# Reading a Minibinder Interface on a Bacterial Big-1 Domain-Containing Protein

The target, a bacterial Big-1 domain-containing protein, offers a surface where exposed strand edges and nonpolar side chains lie among charged and polar groups. A binder must satisfy backbone hydrogen bonds and cover greasy patches without crowding them or stranding a charge away from water. The binder here has 63 residues.

Target sequence: MWVALLKPGKYDVIIDMDRDGKYTLGTDYIDAGINSSGQQVKEAGFVVSGTFPPIRLVLSADPPVLNANEQTVILAQVQTNTGLPVPGVTVRFSIIGGQGGQLSADTATTNSGGIAQVNLAATQPNTNLVIQGAVTHEGQSAQAQVDVRVRAFGELQATFR

Starting binder sequence: SPPIYRARPLSVVNIRDKDGRPAARVRVEVDGIIYEGTMKDQDLIRRTRENARLGLPIYLRAQ

Predicted structure:
């Protein structure tokens, strides 16, 4: 289940004049600058502030440690400062450290859970890839980084079945 | 058609707009998030204040 985010801007207001918990055309008050007869009479009924809440970005990699010639998923989670997801926003990804990494795309858009993702391919062993994500939405910005370690050839990995 | 958001009015505070005319700063809750905005229509402000007092919603539709 996702949470709707009202964008800053102009809104019509509909008030249930008969108090039945539903709005009903013809008996409800609509204040959109146009009356119930379709005539332009007023400005917008409610103007939501032009200040979107502060946002934050968390990057992760699953898995965070790779062998050369493997891929991982870089996950970007965008939330308001109160922890609510921010869907439909574009996250920009870049590799700012290490060698031999390739991203499947420079950008991805957050889904209904506020998550955007791209794939990262590792081609060079024995490096620490540093991935940066950045987002700007409605005048709010955030950025974050995640490390992805690529093992050296012959590096032991404990594996349990 | 644009979606209609069910909003719970939390507060209605009298203000003056840039032309010195009466208006209101209104805070509403939609799906757990608090938004702030302005209203200028005095009948709408009065009804919104009444609904806030009674715990009744208003409905918002983007223009």
């Amino acid at each position: 289940m996702w949470v709707a985010l009202l964008k800053p801007g102009k809104y019509d207001v509909i008030i249930d004049m008969d108090r039945d918990g539903k709005y009903t055309l013809g008996t409800d008050y609509i204040d959109a600058g146009i009356n119930s007869s379709g005539q332009q009479v007023k400005e917008a009924g409610f103007v939501v502030s032009g200040t979107f809440p502060p946002i934050r970005l968390v990057l992760s990699a699953d898995p965070p440690v790779l062998n050369a010639n493997e891929q991982t998923v870089i996950l970007a989670q965008v939330q308001t400062n109160t922890g609510l997801p921010v869907p439909g926003v574009t996250v920009r990804f870049s590799i700012i450290g290490g060698q031999g990494g390739q991203l499947s795309a420079d950008t991805a858009t957050t889904n209904s859970g506020g998550i955007a993702q791209v794939n990262l391919a590792a081609t060079q062993p024995n490096t620490n890839l540093v991935i940066q994500g950045a987002v700007t939405h409605e005048g709010q910005s955030a950025q974050a980084q995640v490390d992805v370690r690529v093992r050296a050839f012959g590096e032991l990995q404990a594996t349990f079945r | 058609s644009p979606p209609i958001y069910r909003a719970r009015p939390l507060s209605v505070v009298n203000i003056r707009d840039k032309d010195g005319r009466p208006a209101a700063r209104v805070r509403v809750e939609v799906d757990g998030i608090i938004y702030e905005g302005t209203m200028k229509d005095q009948d709408l402000i009065r009804r919104t204040r009444e609904n806030a007092r009674l715990g009744l919603p208003i409905y918002l539709r983007a223009q």

All structures and effects on binding come from computation, and none is an experimental measurement. Each candidate is made by mutating the best design so far and is compared with that design.

## 1. Leu44Tyr

Does the Leu44Tyr candidate lose or gain affinity relative to the starting design?

Result: It is predicted to lose affinity and is set aside. Leu44, in the binder's helix, rests against target Val13, Ile15, Tyr29, Asp31 and Gly45. The tyrosine version yields no reliable bound structure, so its contacts are unknown. A rigid, hydroxyl-tipped ring may fit this recess poorly.

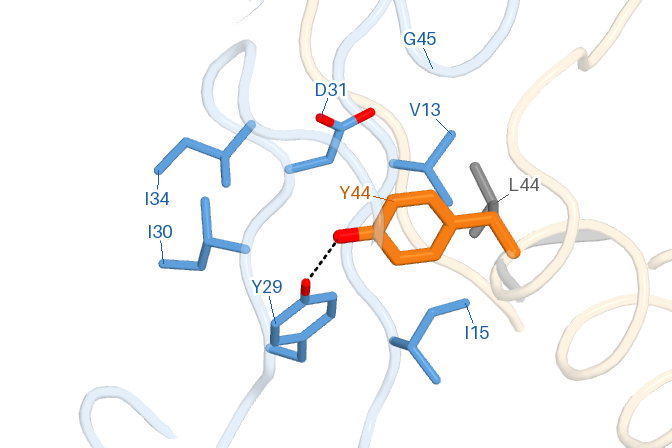
Leu44Tyr near target Val13, Ile15 and Gly45, with the old side chain gray, the new one orange and target residues blue. The close-ups each come from a single predicted structure, whose polar contacts are dashed; the text counts only contacts that most of the models share.

## 2. Gly20Asn/Thr38Val/Arg47Leu/Ala62Pro

Does Gly20Asn/Thr38Val/Arg47Leu/Ala62Pro weaken the interaction between binder and target?

Result: No, the modelled interaction is essentially unaffected, and the starting design stays. Binder position 20 makes no lasting contact in either form. Val38 keeps the backbone hydrogen bond to target Val47, Leu47 covers target Ile15 and Met17 as arginine did, and Pro62 still meets target Tyr11. Binder Asp41 loses its salt bridge to target Lys42 with no evident net cost.

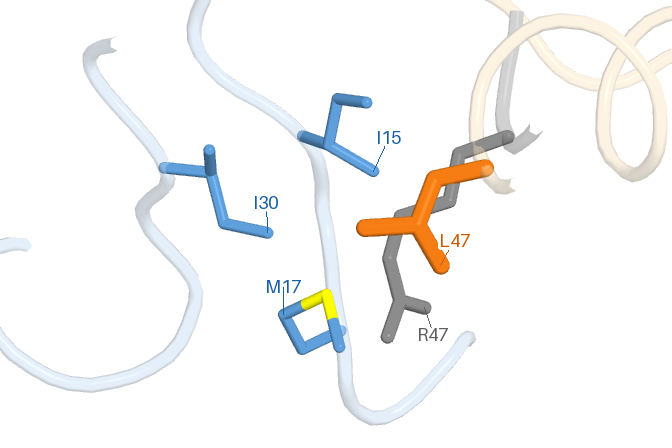
Arg47Leu beside target Ile15, Met17 and Ile30.

## 3. Arg25Glu/Arg27Phe/Ile33Lys/Ala62Gln

What is the verdict on Arg25Glu/Arg27Phe/Ile33Lys/Ala62Gln?

Result: Highly beneficial to predicted binding, and all four mutations are carried forward. Neither arginine on the binder's second strand engaged the target steadily. Now Glu25 touches target Leu84, and Phe27 lies against target Phe52, Val86 and Pro87, a nonpolar patch suited to an aromatic ring. Lys33 trades isoleucine's contacts with target Val3 and Leu5 for a salt bridge to target Glu138, while Gln62 stays against target Tyr11. This candidate alone cannot divide the credit.

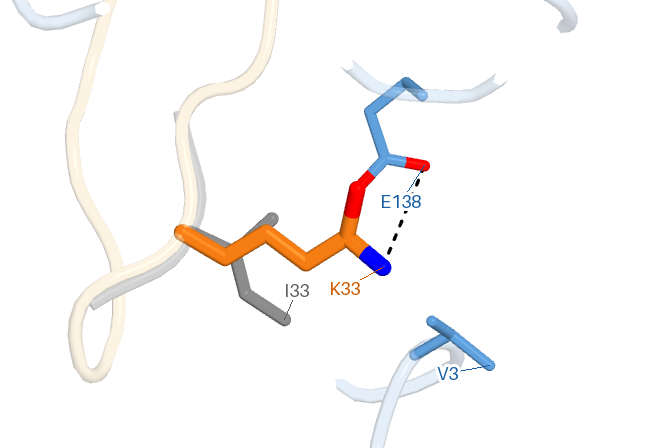
Ile33Lys with target Val3 and Glu138, the old binder superimposed on the new pose.

## 4. Leu60Met

What does Leu60Met do to the strength of the complex?

Result: Nothing notable is predicted, so leucine stays. On the binder's fourth strand, Leu60 contacts target Leu6, Tyr11, Val13 and Phe46. Methionine keeps only the two aromatic partners, which suggests that this site tolerates some variation in nonpolar shape.

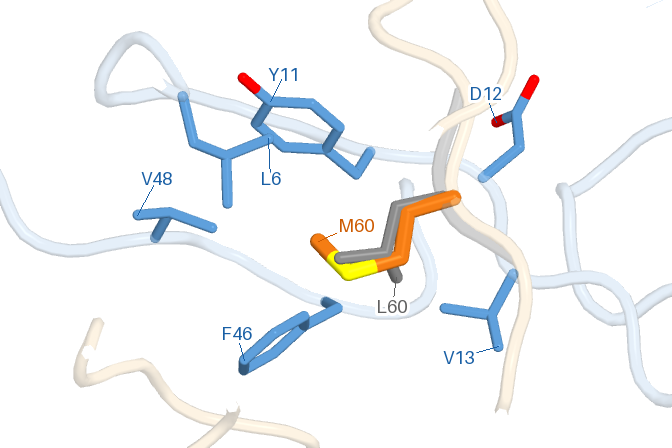
Leu60Met among target Leu6, Tyr11, Val13 and Phe46.

## 5. Tyr5Phe/Phe27Arg/Thr38Val/Gln62Pro

How would you characterise the impact of Tyr5Phe/Phe27Arg/Thr38Val/Gln62Pro on the bound state?

Result: The modelled bound state is greatly destabilised, and the mutations are dropped. Phe5 lacks the hydroxyl that bonded to the backbone of target Leu5. Arg27 leaves target Phe52, Val86 and Pro87 for Leu84. Val38 and Pro62 keep their contacts and were tolerated in candidate 2, so suspicion falls on binder positions 5 and 27, though neither is isolated here.

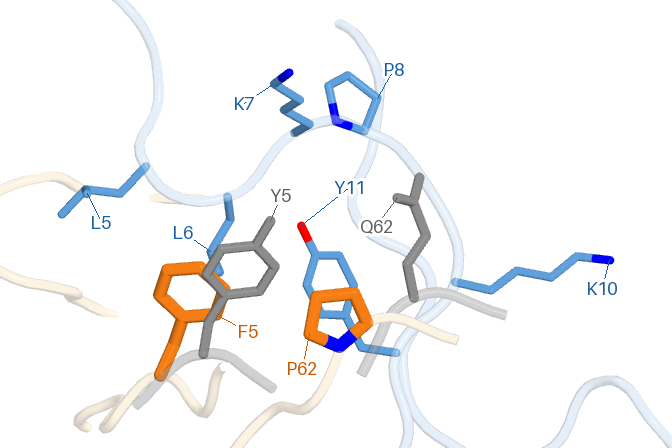
Tyr5Phe and Gln62Pro near target Leu5, Leu6 and Tyr11.

## 6. Leu10Phe/Leu44Met/Leu60Arg/Gln63Tyr

If Leu10Phe/Leu44Met/Leu60Arg/Gln63Tyr were the only difference from the best design so far, would binding remain the same?

Result: No, it is expected to decrease sharply, and the candidate is discarded. No dependable pose emerges. Previously, binder Leu10 touched target Pro87, Leu44 and Leu60 flanked target Val13, and Gln63 hydrogen-bonded to target Lys10 and Asp12. Putting arginine's charge into the nonpolar surroundings of Leu60 is a plausible cause, but any of the mutations could contribute.

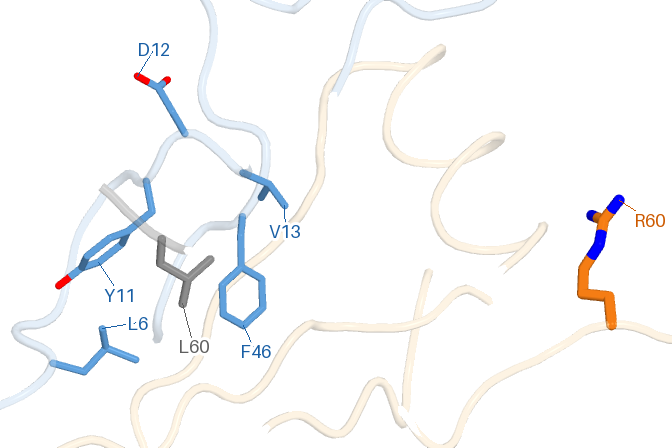
Leu60Arg near target Tyr11, Val13 and Phe46, the variant superimposed on the earlier design's pose.

## 7. Glu25Thr

Does the Glu25Thr candidate lose or gain affinity?

Result: Neither gain nor loss is predicted, and glutamate stays. Both side chains lean on target Leu84, so this contact on the binder's second strand apparently needs no negative charge.

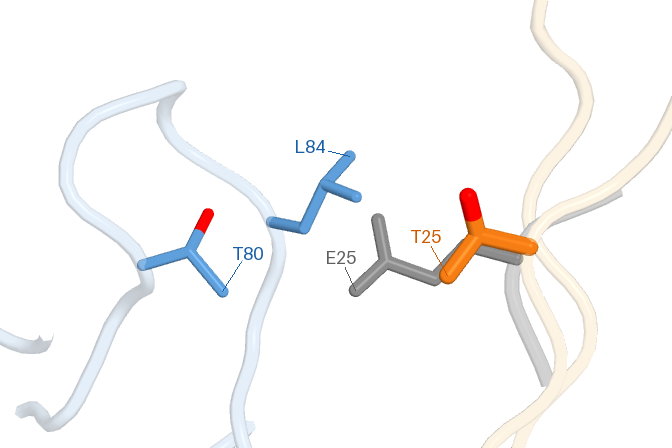
Glu25Thr beside target Thr80 and Leu84.

## 8. Glu36Leu

Does Glu36Leu weaken the interaction?

Result: No, the modelled interaction tightens, and Leu36 is carried forward. On the binder's third strand, Glu36 bonded to target Ser49 through both backbone and side chain, and touched target Pro53. Leucine preserves the backbone pairing and nestles against both residues. Nonpolar cover here probably outweighs a hydrogen bond that requires partly dehydrating a carboxylate. Elsewhere, binder Phe27 reaches target Pro53, while binder Ser11 and Glu25 gain hydrogen bonds to the target's Pro85 backbone and Thr82, respectively.

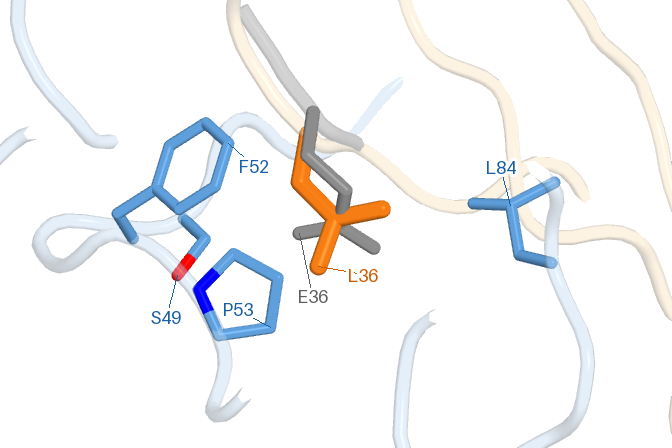
Glu36Leu with target Ser49, Phe52 and Pro53.

## 9. Val28Leu

What is the verdict on Val28Leu?

Result: Detrimental to predicted binding, so valine stays. Either residue on the binder's second strand contacts target Phe46, and the longer leucine finds no new partner. Binder Phe27 loses touch with target Pro53, and the hydrogen bonds from binder Ser11 and Glu25 disappear. The extra reach may nudge this strand out of its preferred position.

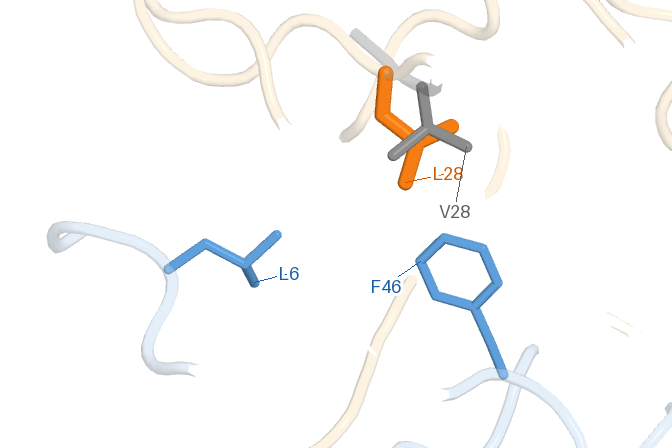
Val28Leu beside target Leu6 and Phe46.

## 10. Ser11Leu

What does Ser11Leu do to the strength of the complex?

Result: It weakens the modelled complex and is not kept. Ser11, on the binder's first strand, hydrogen-bonds to the backbone of target Pro85. Leucine gives up that bond while touching target Pro85 and Pro87, and binder Phe27 loses target Pro53 and Thr80. A small polar residue seems to suit this spot better than added nonpolar bulk.

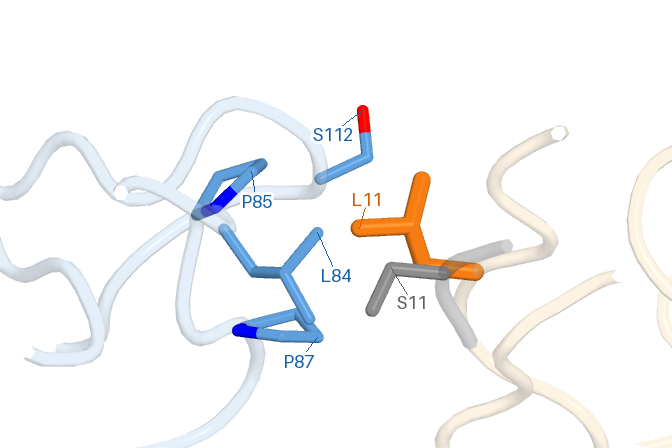
Ser11Leu near target Leu84, Pro85 and Pro87.

## 11. Glu25Arg

How would you characterise the impact of Glu25Arg on the bound state?

Result: Its predicted stability is essentially unaltered, and glutamate stays. Arginine exchanges the hydrogen bond to target Thr82 for contact with target Leu84. Since even charge reversal is tolerated, Arg25Glu probably did not drive candidate 3's gain. Binder Ser11's hydrogen bond and Phe27's contacts with target Pro53 and Thr80 also vanish here, so those losses alone cannot explain candidates 9 and 10.

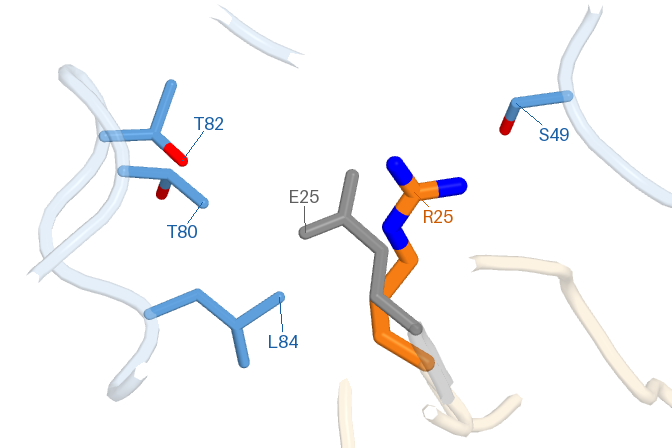
Glu25Arg near target Thr80, Thr82 and Leu84.

## 12. Gly37Leu

If Gly37Leu were the only difference from the best design so far, would binding remain the same?

Result: No, it is predicted to fall steeply, so glycine stays. Gly37 only grazes target Phe46 through Ser49, but it lies between binder residues 36 and 38, whose backbones pair with that target strand. Leucine contacts target Phe46, while binder Val26 loses its own contact with that ring. The likely problem is crowding where the chains approach closely.

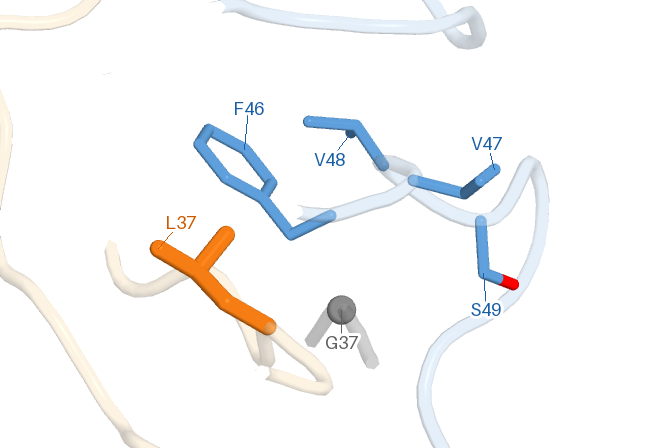
Gly37Leu alongside target Phe46, Val47, Val48 and Ser49.

## 13. Gln63Leu

Does the Gln63Leu candidate lose or gain affinity?

Result: Neither, by prediction, and glutamine stays. At the binder's C-terminus, leucine retains the backbone bond to target Lys10 and the contacts with target Tyr11, Asp12 and Ala44. The lost side-chain hydrogen bond to Asp12 seems dispensable, perhaps because water can replace it.

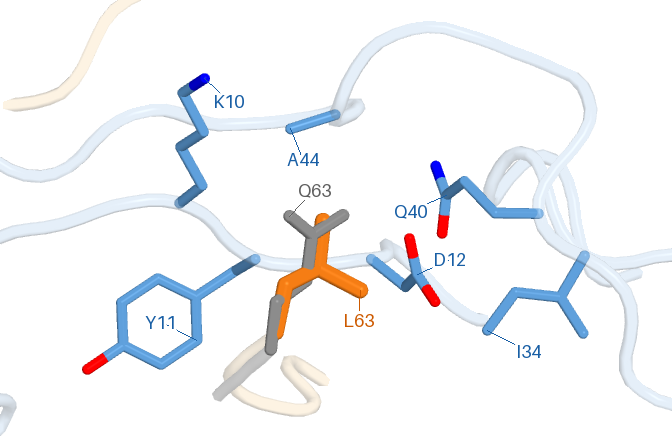
Gln63Leu among target Lys10, Tyr11, Asp12 and Ala44.

## 14. Phe27Arg

Does Phe27Arg weaken the interaction?

Result: Yes, the modelled interaction weakens severely, and phenylalanine stays. Its ring is surrounded by target Phe52, Pro53, Thr80 and Leu84 through Pro87. Arginine merely brushes Phe52 and Pro87, as might be expected of a charged group that prefers water. This single mutation supports a major role for binder position 27 in both candidate 3's gain and candidate 5's loss.

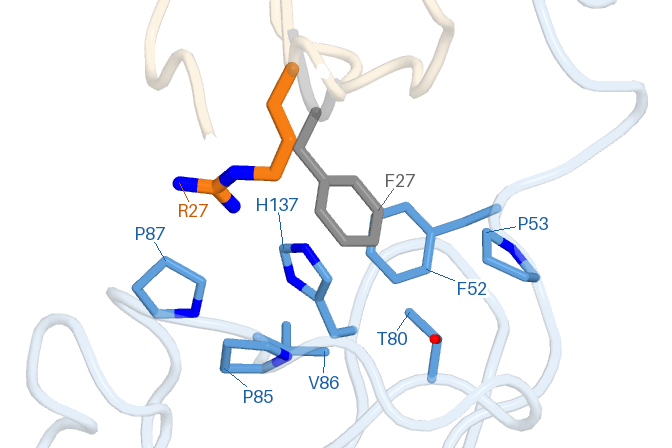
Phe27Arg amid target Phe52, Pro53, Val86 and Pro87.

## 15. Glu25Gly/Val28Ile/Asp41Gln/Gln63Leu

What is the verdict on Glu25Gly/Val28Ile/Asp41Gln/Gln63Leu?

Result: Neutral for predicted binding, and nothing is carried forward. Gly25 gives up the bond to target Thr82, while Ile28 keeps target Phe46 and Leu63 keeps the backbone bond to target Lys10. In a binder loop, Asp41 only skimmed target Lys42, whereas Gln41 hydrogen-bonds to target Asp31 and the backbone of target Glu43. Gains and losses may cancel, but isoleucine, branched near the backbone like valine, appears acceptable at position 28 in this combination.

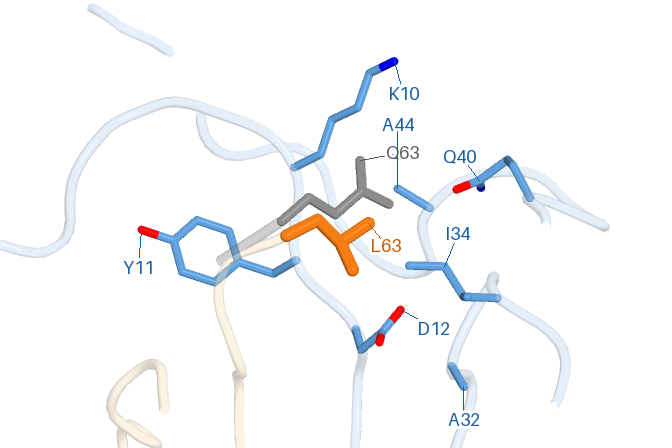
Gln63Leu with target Lys10, Tyr11, Asp12 and Ala44.

## 16. Phe27Met

What does Phe27Met do to the strength of the complex?

Result: It greatly weakens the modelled complex and is dropped. Methionine reaches target Phe52, Leu84 and Pro87 but misses Pro53, Thr80, Pro85 and Val86. Nonpolar character alone appears insufficient, since a slender, flexible chain cannot fill this pocket as a broad ring does.

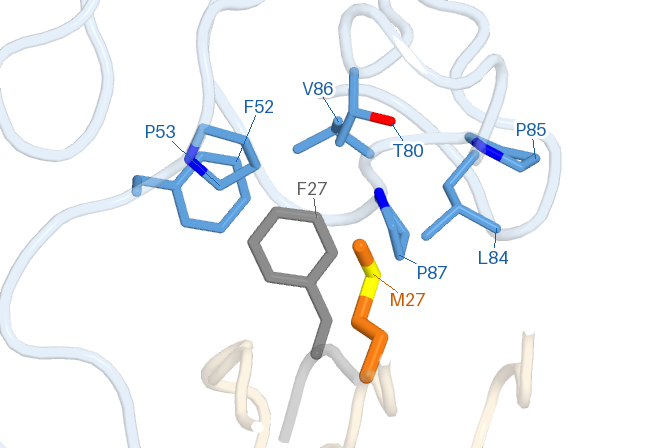
Phe27Met among target Phe52, Leu84, Val86 and Pro87.

## 17. Val28Met

How would you characterise the impact of Val28Met on the bound state?

Result: The bound state is predicted to be destabilised, so valine stays. Methionine still contacts target Phe46, and the surrounding changes mirror those with leucine. The contacts give no clear cause. Both residues reach farther than valine and lack the strand-favoring β-branch that valine shares with isoleucine, which may matter here.

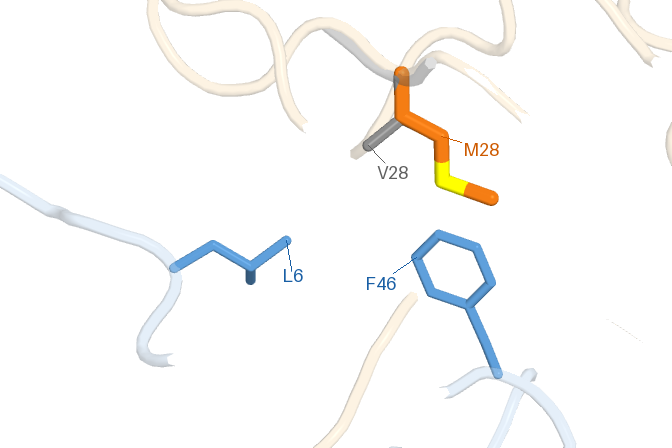
Val28Met beside target Leu6 and Phe46.

## 18. Val26Gln/Phe27Lys/Leu60Ile/Arg61His

If Val26Gln/Phe27Lys/Leu60Ile/Arg61His were the only difference from the best design so far, would binding remain the same?

Result: No, a large decrease is predicted, and the candidate is discarded. It has no trustworthy bound structure. Previously, binder Val26 and Leu60 covered target Phe46, Phe27 filled its pocket, and Arg61 formed a backbone bond and salt bridge with target Asp12. Losing the ring fits the other results at position 27, but the individual effects cannot be separated.

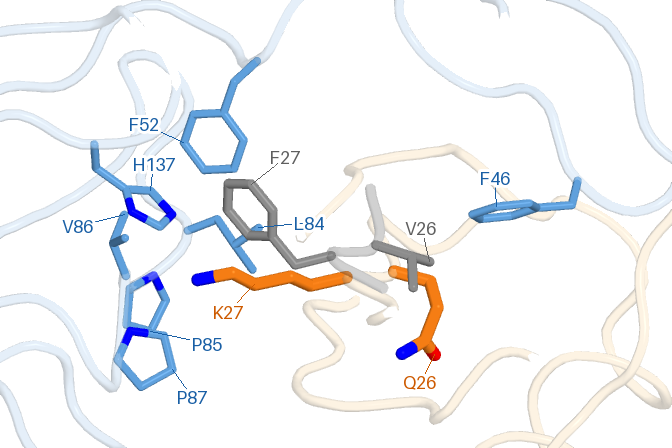
Phe27Lys and Val26Gln near target Phe46, Phe52 and Pro87.

## 19. Val30Leu

Does the Val30Leu candidate lose or gain affinity?

Result: It is predicted to gain affinity, and Leu30 is kept. Val30, on the binder's second strand, hardly reaches target Leu6, whereas leucine settles against it. Binder Ile15 and Ile34 also gain contacts with target Thr82 and Pro87, respectively. The same substitution that hurt at position 28 helps here, probably because there is a gap to fill.

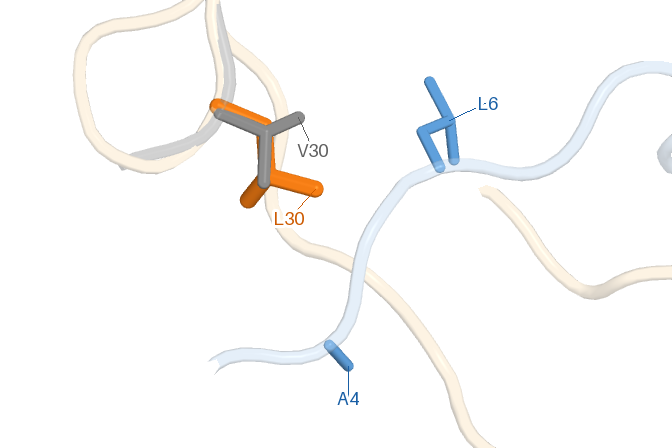
Val30Leu beside target Ala4 and Leu6.

## What this target wants from a binder

The best design overall is candidate 19, which carries Arg25Glu/Arg27Phe/Val30Leu/Ile33Lys/Glu36Leu/Ala62Gln. Its interface is modelled with confidence, and its predicted binding is far better than that of the start.

Final binder sequence: SPPIYRARPLSVVNIRDKDGRPAAEVFVELDGKIYLGTMKDQDLIRRTRENARLGLPIYLRQQ

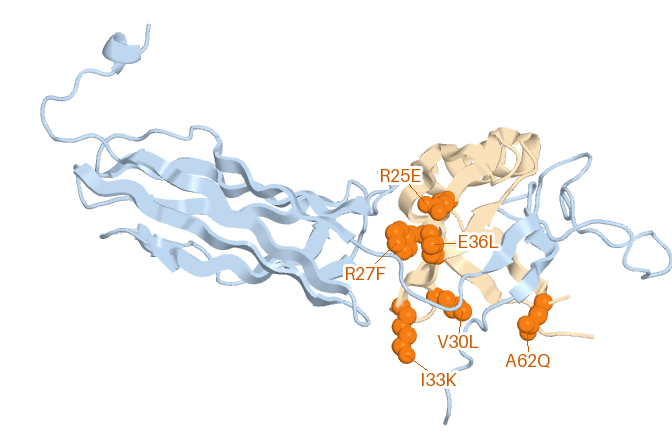
The final complex, with the target pale blue, the binder pale orange and side chains that differ from the start as orange spheres.

The predictions favor backbone pairing along two target edges: binder residues 36 and 38 with target Ser49 and Val47, and binder residues 59, 61 and 63 with target Ile14, Asp12 and Lys10.

Among side chains, the clearest preference is for phenylalanine at binder position 27, against target Phe52 and Pro87. The predictions also favor leucine at binder position 36 over target Pro53, at 30 against target Leu6, and at 44 against target Val13 and Ile15. Target Phe46 is well served by valine at binder position 28 and leucine or methionine at 60. Binder position 37 does better as glycine and position 11 as serine than either does as leucine, while positions 25 and 63 are permissive.

The predictions argue against a charged or slender side chain at binder position 27, longer chains such as leucine or methionine at 28, tyrosine at 44, and bulk at 37, where the two chains run close together.